# Reading a minibinder interface on an antibiotic biosynthesis monooxygenase

The target, an antibiotic biosynthesis monooxygenase from Microbacteriaceae: MSIVVIATITPQDGKLPELTAAFEEATPLVQQEPGCEQYALYSDGSVIVTIERWASPEALEAHLAAPAVTALLARAGSLLAAAPEIRTIEALGFGDAVKGD

The starting design, a 93-residue minibinder: SIEVEVEVELKDNKLRFYFRIGDIEDVEVVSVKDNEVKFKLKDEKADIYVTIRIQRFESDGEIWYFVVVSIEIVDEKGNKRYFVKTFLFKAEN

Structure prediction before any mutation:
Amino acid sequence: MSIVVIATITPQDGKLPELTAAFEEATPLVQQEPGCEQYALYSDGSVIVTIERWASPEALEAHLAAPAVTALLARAGSLLAAAPEIRTIEALGFGDAVKGD
Amino acid sequence: SIEVEVEVELKDNKLRFYFRIGDIEDVEVVSVKDNEVKFKLKDEKADIYVTIRIQRFESDGEIWYFVVVSIEIVDEKGNKRYFVKTFLFKAEN
């Protein structure tokens, strides 16, 4: 069962640029992880939001312990105002397979 | 529908886990590994699998803990729901 993830990562005041740089470095590594079907970064100027899809809950669990996340925590863990907020949801799969995913 | 509440605190260098998950009739420890514990809980209407993973890391010269609690609920028909909650703590001096 594929899992869609929306994560919100809130930096400490003034740390969004450094946090963004850390995610830029990590993103290609995460995108190569087994079961990563989507990993996309967005921002509104205050927080970073990820939109992700993993082939299975097991792939998501492995990701959260994977080298890319470990490196990201080491580089940017102290820049966070709080733990990442993670929502796990299912795709409803309406419409076109690409645009409705 | 099974309600799930999870809270984690760090106090006196101990991580304490608080769960409210349905009406549990039985608890089985499934596995214990370095920084990972898995439980199987049994509710009248579902099997519930809990994974706790703890990652200790250093950032900006400080020691931190990243805690991931994953919960999978499998109902009598085999339908699955999956939840993840994360926590971040700076180690106490």

The site spans helical target residues from P57 to S78, loop residues including L80, A83 and P84, and strand residues I3, I86 and T88. The binder faces it with strands 5, 6 and 7. Every structure and outcome here is computed, and no affinity is measured.

Each variant is made from the current lead, initially the starting design, and compared with it. Target residues are marked as such; all others are the binder's.

## 1. Positions 53, 68 and 88

The replacements are R to Y at position 53, V to D at 68 and L to F at 88. R53 hydrogen-bonds to the target's E61 backbone and contacts its A65, V68 grazes target L64, and L88 rests against target L80 and A83.

This variant is predicted to bind far less avidly than the current lead. F88 keeps its partners, but Y53 loses the hydrogen bond. That loss may contribute, as may placing a charged D68 beside a target leucine.

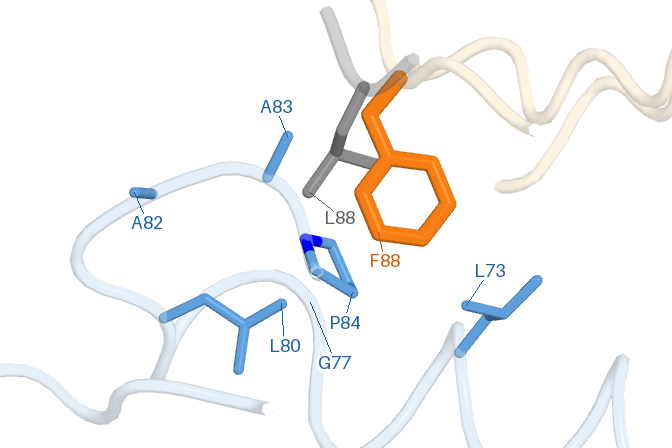
L to F at position 88 near target L80 and A83, with the old side chain gray, the new one orange and target residues blue. Throughout, dashed lines are the polar contacts of just the one model drawn; a bond that most other predictions lack is treated as absent in the text.

## 2. Positions 57, 82 and 83

We change F to W at position 57, Y to N at 82 and F to H at 83. F57 lies against target L73 and G77. Y82 contacts target I3 and P57 and hydrogen-bonds to target E61 and, through its backbone, target T88, which F83 brushes.

Our model suggests that these replacements severely hinder recognition. No reliable complex emerges, so contacts cannot identify the cause.

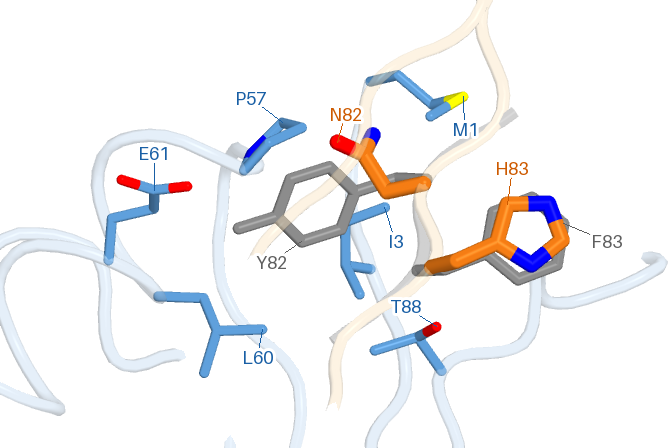
Y to N at position 82 and F to H at 83, overlaid on the lead's pose near target I3, P57 and T88.

## 3. Positions 59, 66 and 80

Here we have S to L at position 59, F to I at 66 and K to R at 80. S59 nestles against target A74, G77 and S78, hydrogen-bonding to the first and last. F66 contacts target L73, and K80 skims target M1 and E90.

The variant behaves in prediction as a badly compromised binder. It docks differently, with L59 against target M1, I3 and P57. Leucine lacks serine's hydroxyl, which may help explain the move.

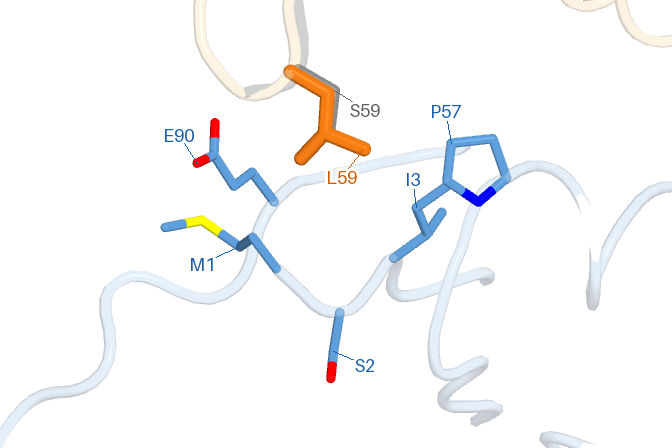
S to L at position 59 near target M1, I3 and P57, with the old binder overlaid on the new pose.

## 4. Positions 59 and 84

This variant has S to N at position 59 and V to M at 84. S59 bonds to target A74 and S78, while V84 sits against target I86 and T88.

It is expected to bind less avidly than the current lead. N59 preserves serine's contacts, M84 trades target T88 for target L60 and L64, and F57 loses target G77. Larger side chains may disturb the fit at either position.

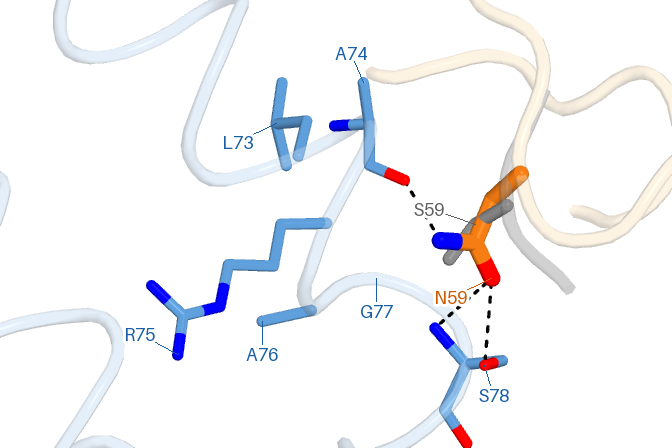
S to N at position 59 beside target A74, G77 and S78.

## 5. Positions 55 and 84

The replacements are Q to H at position 55 and V to E at 84. Q55 hydrogen-bonds to target T70, and V84 touches target I86 and T88.

Our model suggests that the pair greatly impairs recognition, and it finds no dependable docking. Burying glutamate on a largely nonpolar patch is a plausible cost, though H55 may share responsibility.

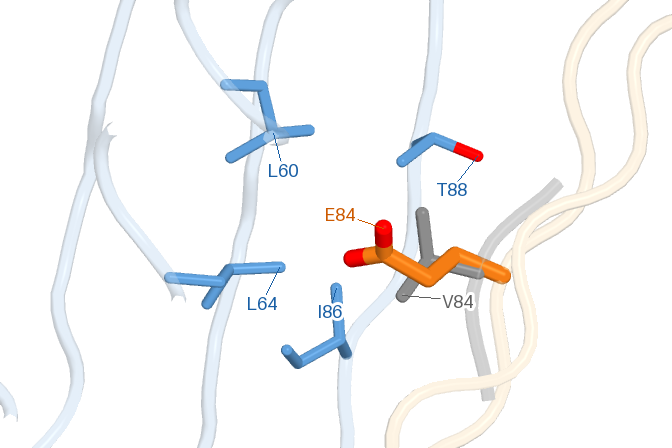
V to E at position 84, overlaid on the lead's pose near target L64, I86 and T88.

## 6. Position 12

We change D to G at position 12, a loop residue with no consistent target contact.

The variant behaves in prediction much like the current lead. G12 also stays clear of the target, which probably explains the indifference. The lead keeps D12.

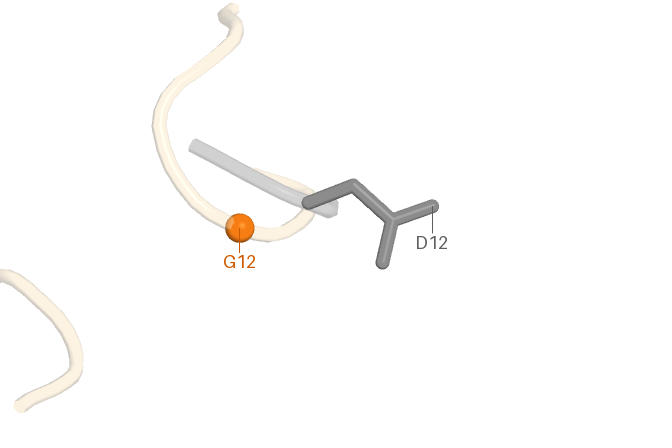
D to G at position 12, with no target residue near enough to draw.

## 7. Positions 70, 87 and 88

Here we have S to E at position 70, F to N at 87 and L to S at 88. S70 hydrogen-bonds to target E61, F87 grazes target A83, and L88 contacts target L80 and A83.

This variant is predicted to bind far less avidly than the lead, and its placement is uncertain. E70 could repel target E61, while S88 gives up hydrophobic surface.

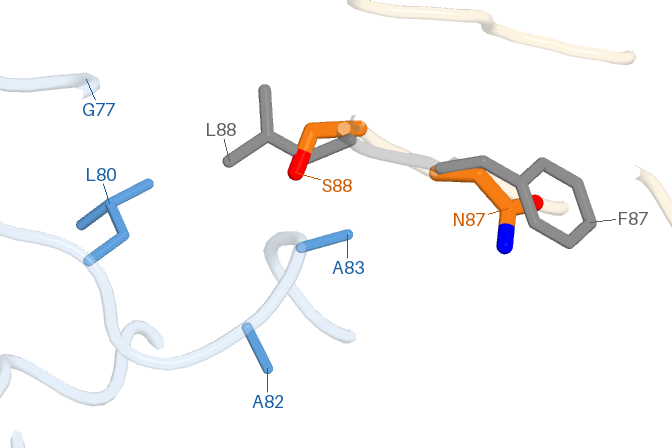
L to S at position 88 and F to N at 87, overlaid on the lead's pose near target L80 and A83.

## 8. Position 82

The replacement is Y to E at position 82, where tyrosine contacts target I3, P57, E61 and T88.

Our model suggests that it leaves recognition about unchanged. E82 loses target P57 and brings a like charge near target E61, but retains target I3 and the backbone bond to target T88. That bond, which needs no particular side chain, may explain the tolerance. The lead keeps Y82.

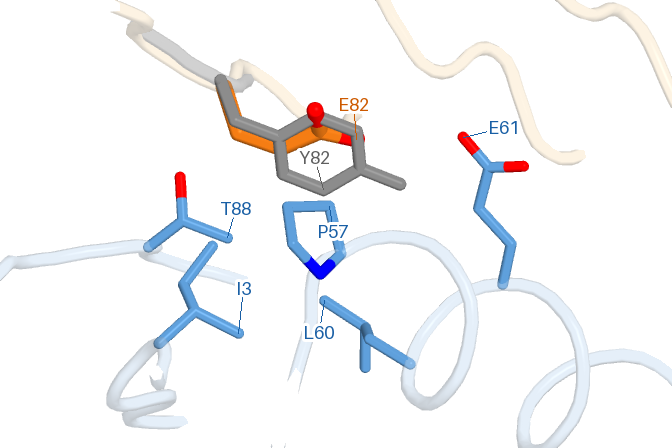
Y to E at position 82 near target I3, P57, E61 and T88.

## 9. Positions 57, 86 and 87

We change F to M at position 57, T to Y at 86 and F to Y at 87. F57 covers target L73 and G77. T86 hydrogen-bonds to the target's P84 backbone and touches its I86, while F87 brushes target A83.

The variant behaves in prediction as a much poorer binder. M57 trades target G77 for target T70. Y86 reaches target L64 but loses its hydrogen bond, and R53 and S59 each lose one too. The bulky ring may push the surfaces out of alignment.

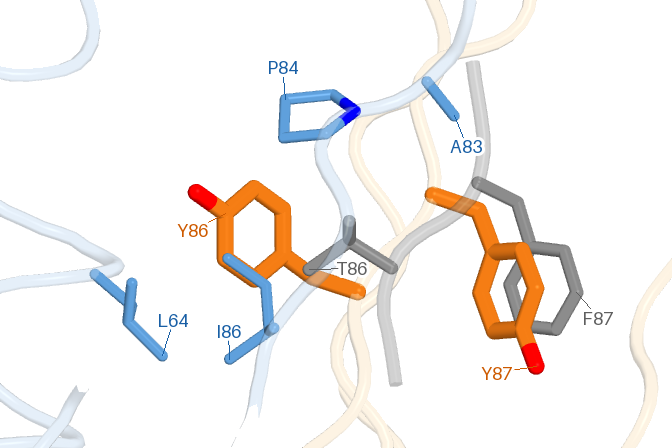
T to Y at position 86 and F to Y at 87 near target L64, P84 and I86.

## 10. Positions 82 and 87

This variant combines Y to E at position 82 with F to Y at 87. Y82 lies against target I3 and P57, and F87 only skims target A83.

It is predicted to bind less avidly than the lead. Since E82 alone is about neutral, Y87 appears responsible, at least in this combination. It still only skims target A83, so the contacts do not explain why.

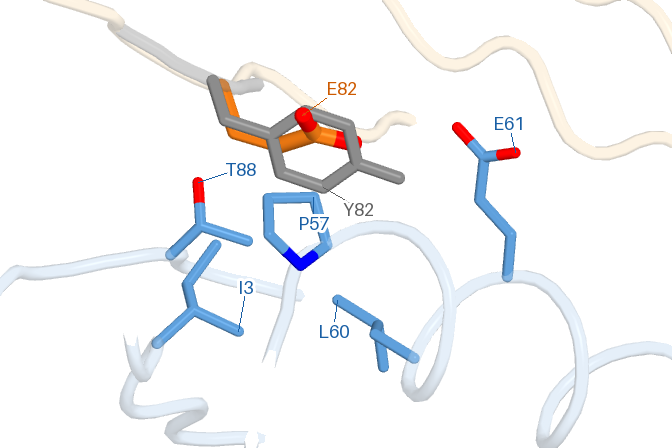
Y to E at position 82 near target I3, P57 and E61.

## 11. Positions 60 and 82

The replacements are D to S at position 60 and Y to H at 82. Loop residue D60 grazes target S78, and the Y82 side chain bonds to target E61.

Our model suggests that recognition is essentially unaffected. S60 gains a hydrogen bond to target S78. H82 loses the one to target E61 but keeps its other contacts, again suggesting that this bond is dispensable. Neither replacement is retained.

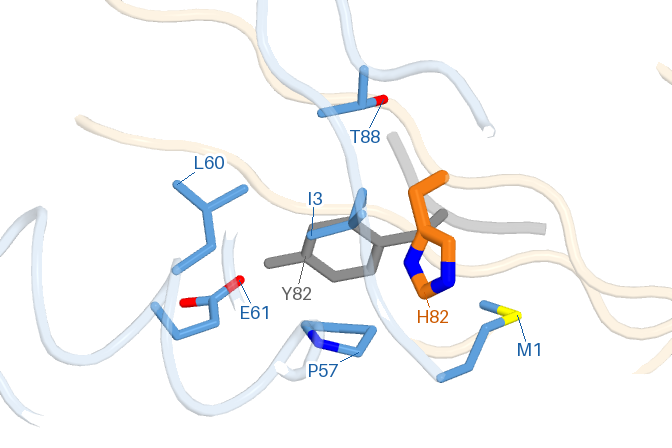
Y to H at position 82 near target I3, P57 and T88.

## 12. Position 70

We change S to F at position 70, where serine hydrogen-bonds to target E61.

The variant behaves in prediction as an improved binder and becomes the current lead. F70 lies against target E61 and L64, while Q55 leaves target T70 for target A65 and the target's L64 backbone. Covering nonpolar helix surface is probably worth more than serine's hydrogen bond.

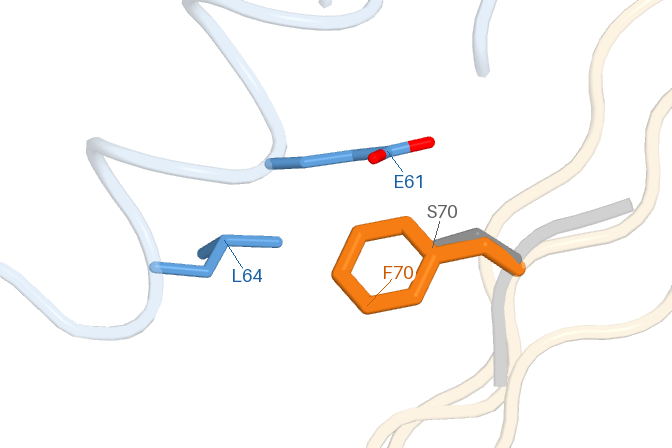
S to F at position 70 beside target E61 and L64.

## 13. Positions 19, 86 and 89

Here we have F to L at position 19, T to Q at 86 and F to L at 89. Neither phenylalanine steadily touches the target; T86 contacts target P84 and I86.

This variant is expected to bind far less avidly than the new lead. Q86 contacts target L64 and I86 without threonine's hydrogen bond, and Q55 returns to target T70. The two leucines remain off the interface but might alter the binder's own packing.

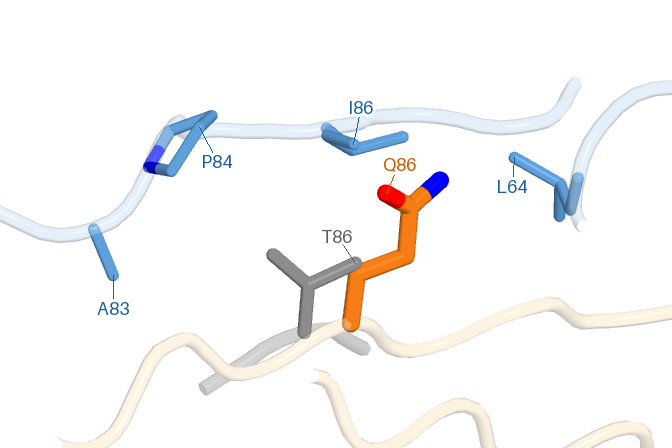
T to Q at position 86 near target L64, P84 and I86.

## 14. Positions 55, 86 and 87

The replacements are Q to I at position 55, T to Q at 86 and F to N at 87. Q55 and T86 bond to the backbones of target L64 and P84, respectively, and F87 brushes target A83.

Our model suggests that this set strongly hinders recognition. Both hydrogen bonds disappear and F70 loses target L64, although R53 gains a salt bridge with target E61. Poorer contact with the helix may contribute.

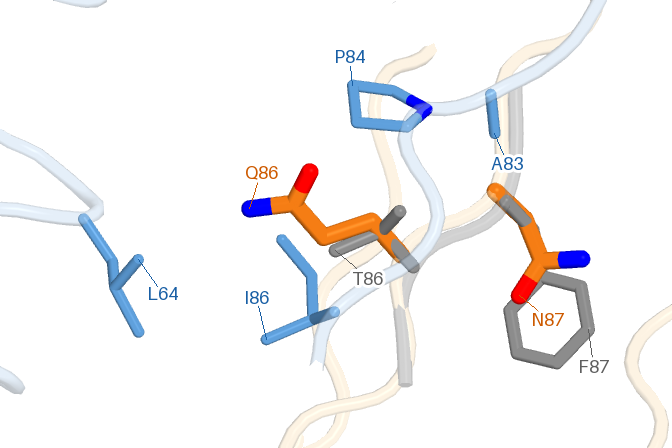
T to Q at position 86 and F to N at 87 near target A83, P84 and I86.

## 15. Position 86

We change only T to F at position 86, where threonine bonds to target P84 and touches target I86.

The variant behaves in prediction as a severely compromised binder. F86 adds contact with target L64 but cannot make the hydrogen bond, and Q55 loses target L64 and A65. Together with the Y86 variant, this suggests that an aromatic ring is too bulky here.

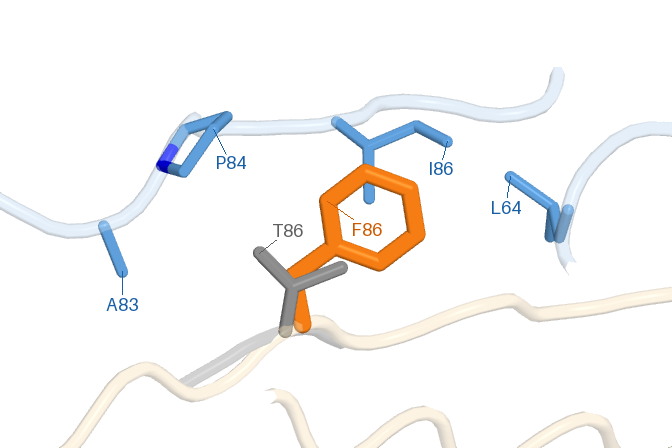
T to F at position 86 near target L64, P84 and I86.

## 16. Positions 51 and 66

This variant has T to K at position 51 and F to M at 66. T51 has no steady partner on the target, and F66 contacts target L73.

It is predicted to bind more avidly than the lead, and both replacements carry forward. K51 forms a salt bridge with target E61, while flexible M66 reaches target L73 and P84. Charge pairing, a closer fit or both could account for the gain.

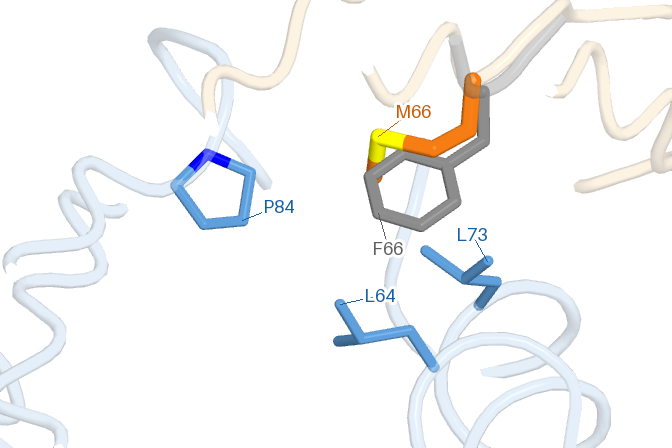
F to M at position 66 near target L73 and P84.

## 17. Positions 57 and 70

The replacements are F to V at position 57 and F to Q at 70. F57 covers target L73 and G77, and F70 covers target E61 and L64.

Our model suggests that they sharply weaken recognition. V57 trades target G77 for target A74, Q70 merely grazes target E61, and R53 and Q55 lose their bonds to the target backbone. Removing both rings probably leaves the helices poorly covered.

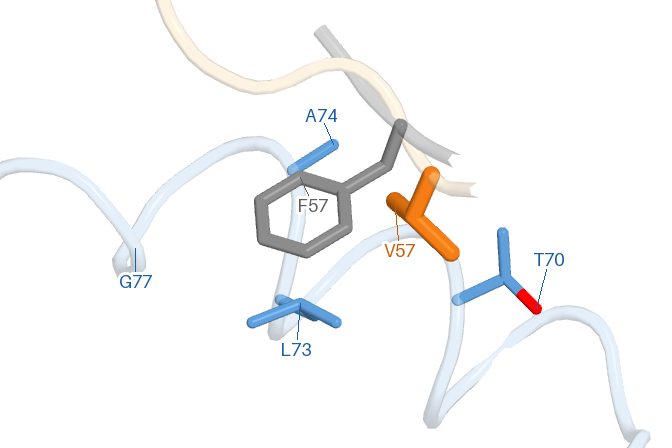
F to V at position 57 near target L73, A74 and G77.

## 18. Positions 24, 68 and 86

We change I to A at position 24, V to T at 68 and T to Q at 86. I24 lies off the interface, V68 skims target L64, and T86 contacts target P84 and I86.

The variant behaves in prediction as an improved binder, and all three replacements enter the lead. A24 and T68 add no contacts, and Q86 keeps only target I86, so the contacts leave the gain unexplained. Q86 also occurs in two much poorer variants, so those results cannot be pinned on it alone.

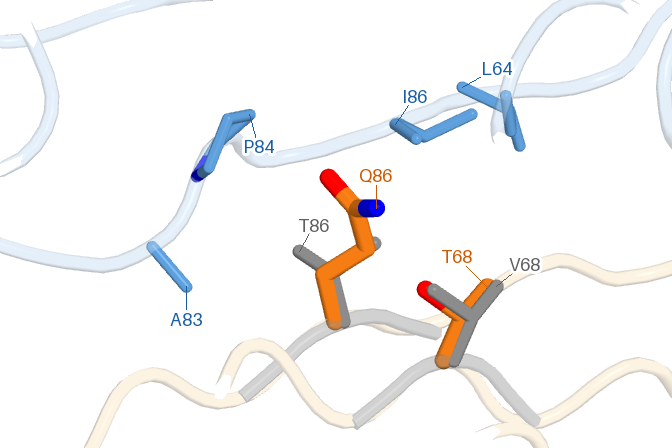
T to Q at position 86 and V to T at 68 near target L64 and I86.

## 19. Positions 60, 84 and 86

Here we have D to E at position 60, V to Y at 84 and Q to A at 86. D60 grazes target S78, V84 contacts target I86 and T88, and Q86 touches target I86.

This variant is expected to bind far less avidly than the lead. E60 contacts target S78 while W64 loses it, Y84 trades target I86 for target L60, and A86 keeps its partner. Tyrosine may be too large for valine's place.

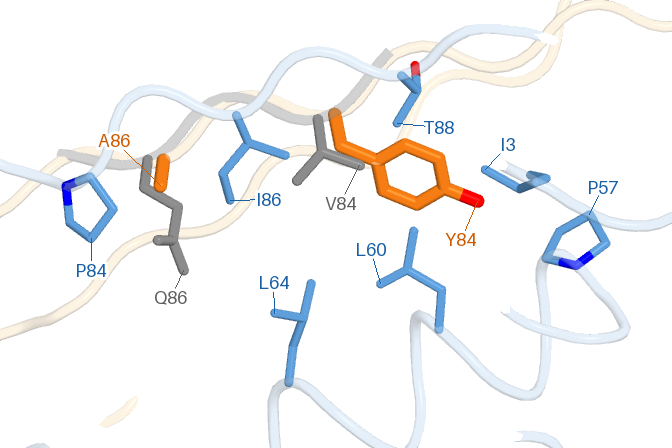
V to Y at position 84 and Q to A at 86 near target L60, I86 and T88.

## What the predictions favor

The best design is variant 18: SIEVEVEVELKDNKLRFYFRIGDAEDVEVVSVKDNEVKFKLKDEKADIYVKIRIQRFESDGEIWYMVTVFIEIVDEKGNKRYFVKQFLFKAEN

It differs from the start by A24, K51, M66, T68, F70 and Q86. Its interface is confidently modelled, and it is predicted to bind far better than the starting design.

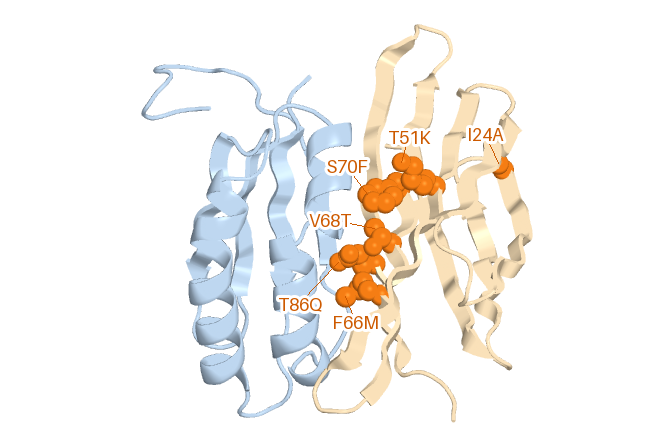
The final complex, with the target pale blue, the binder pale orange and side chains that differ from the start as orange spheres.

The predictions favor nonpolar side chains across the site: F70 against target E61 and L64, F57 and M66 at target L73, compact V84 at target I86 and T88, and L88 at target L80 and A83. Of these, only F70 is tested alone.

Polar residues complete the interface. K51 offers a positive charge to target E61, R53 and Q55 hydrogen-bond to the helix backbone, and small S59 bonds to target A74, G77 and S78, with W64 alongside. Position 82 tolerates several side chains while keeping its backbone bond to target T88.

The predictions argue most directly against an aromatic ring at position 86, where threonine and glutamine both occur in leads. More tentatively, since the replacements come in groups, they disfavor enlarging 59 or 84, replacing F57 or F87, and placing acids at 68, 70 or 84.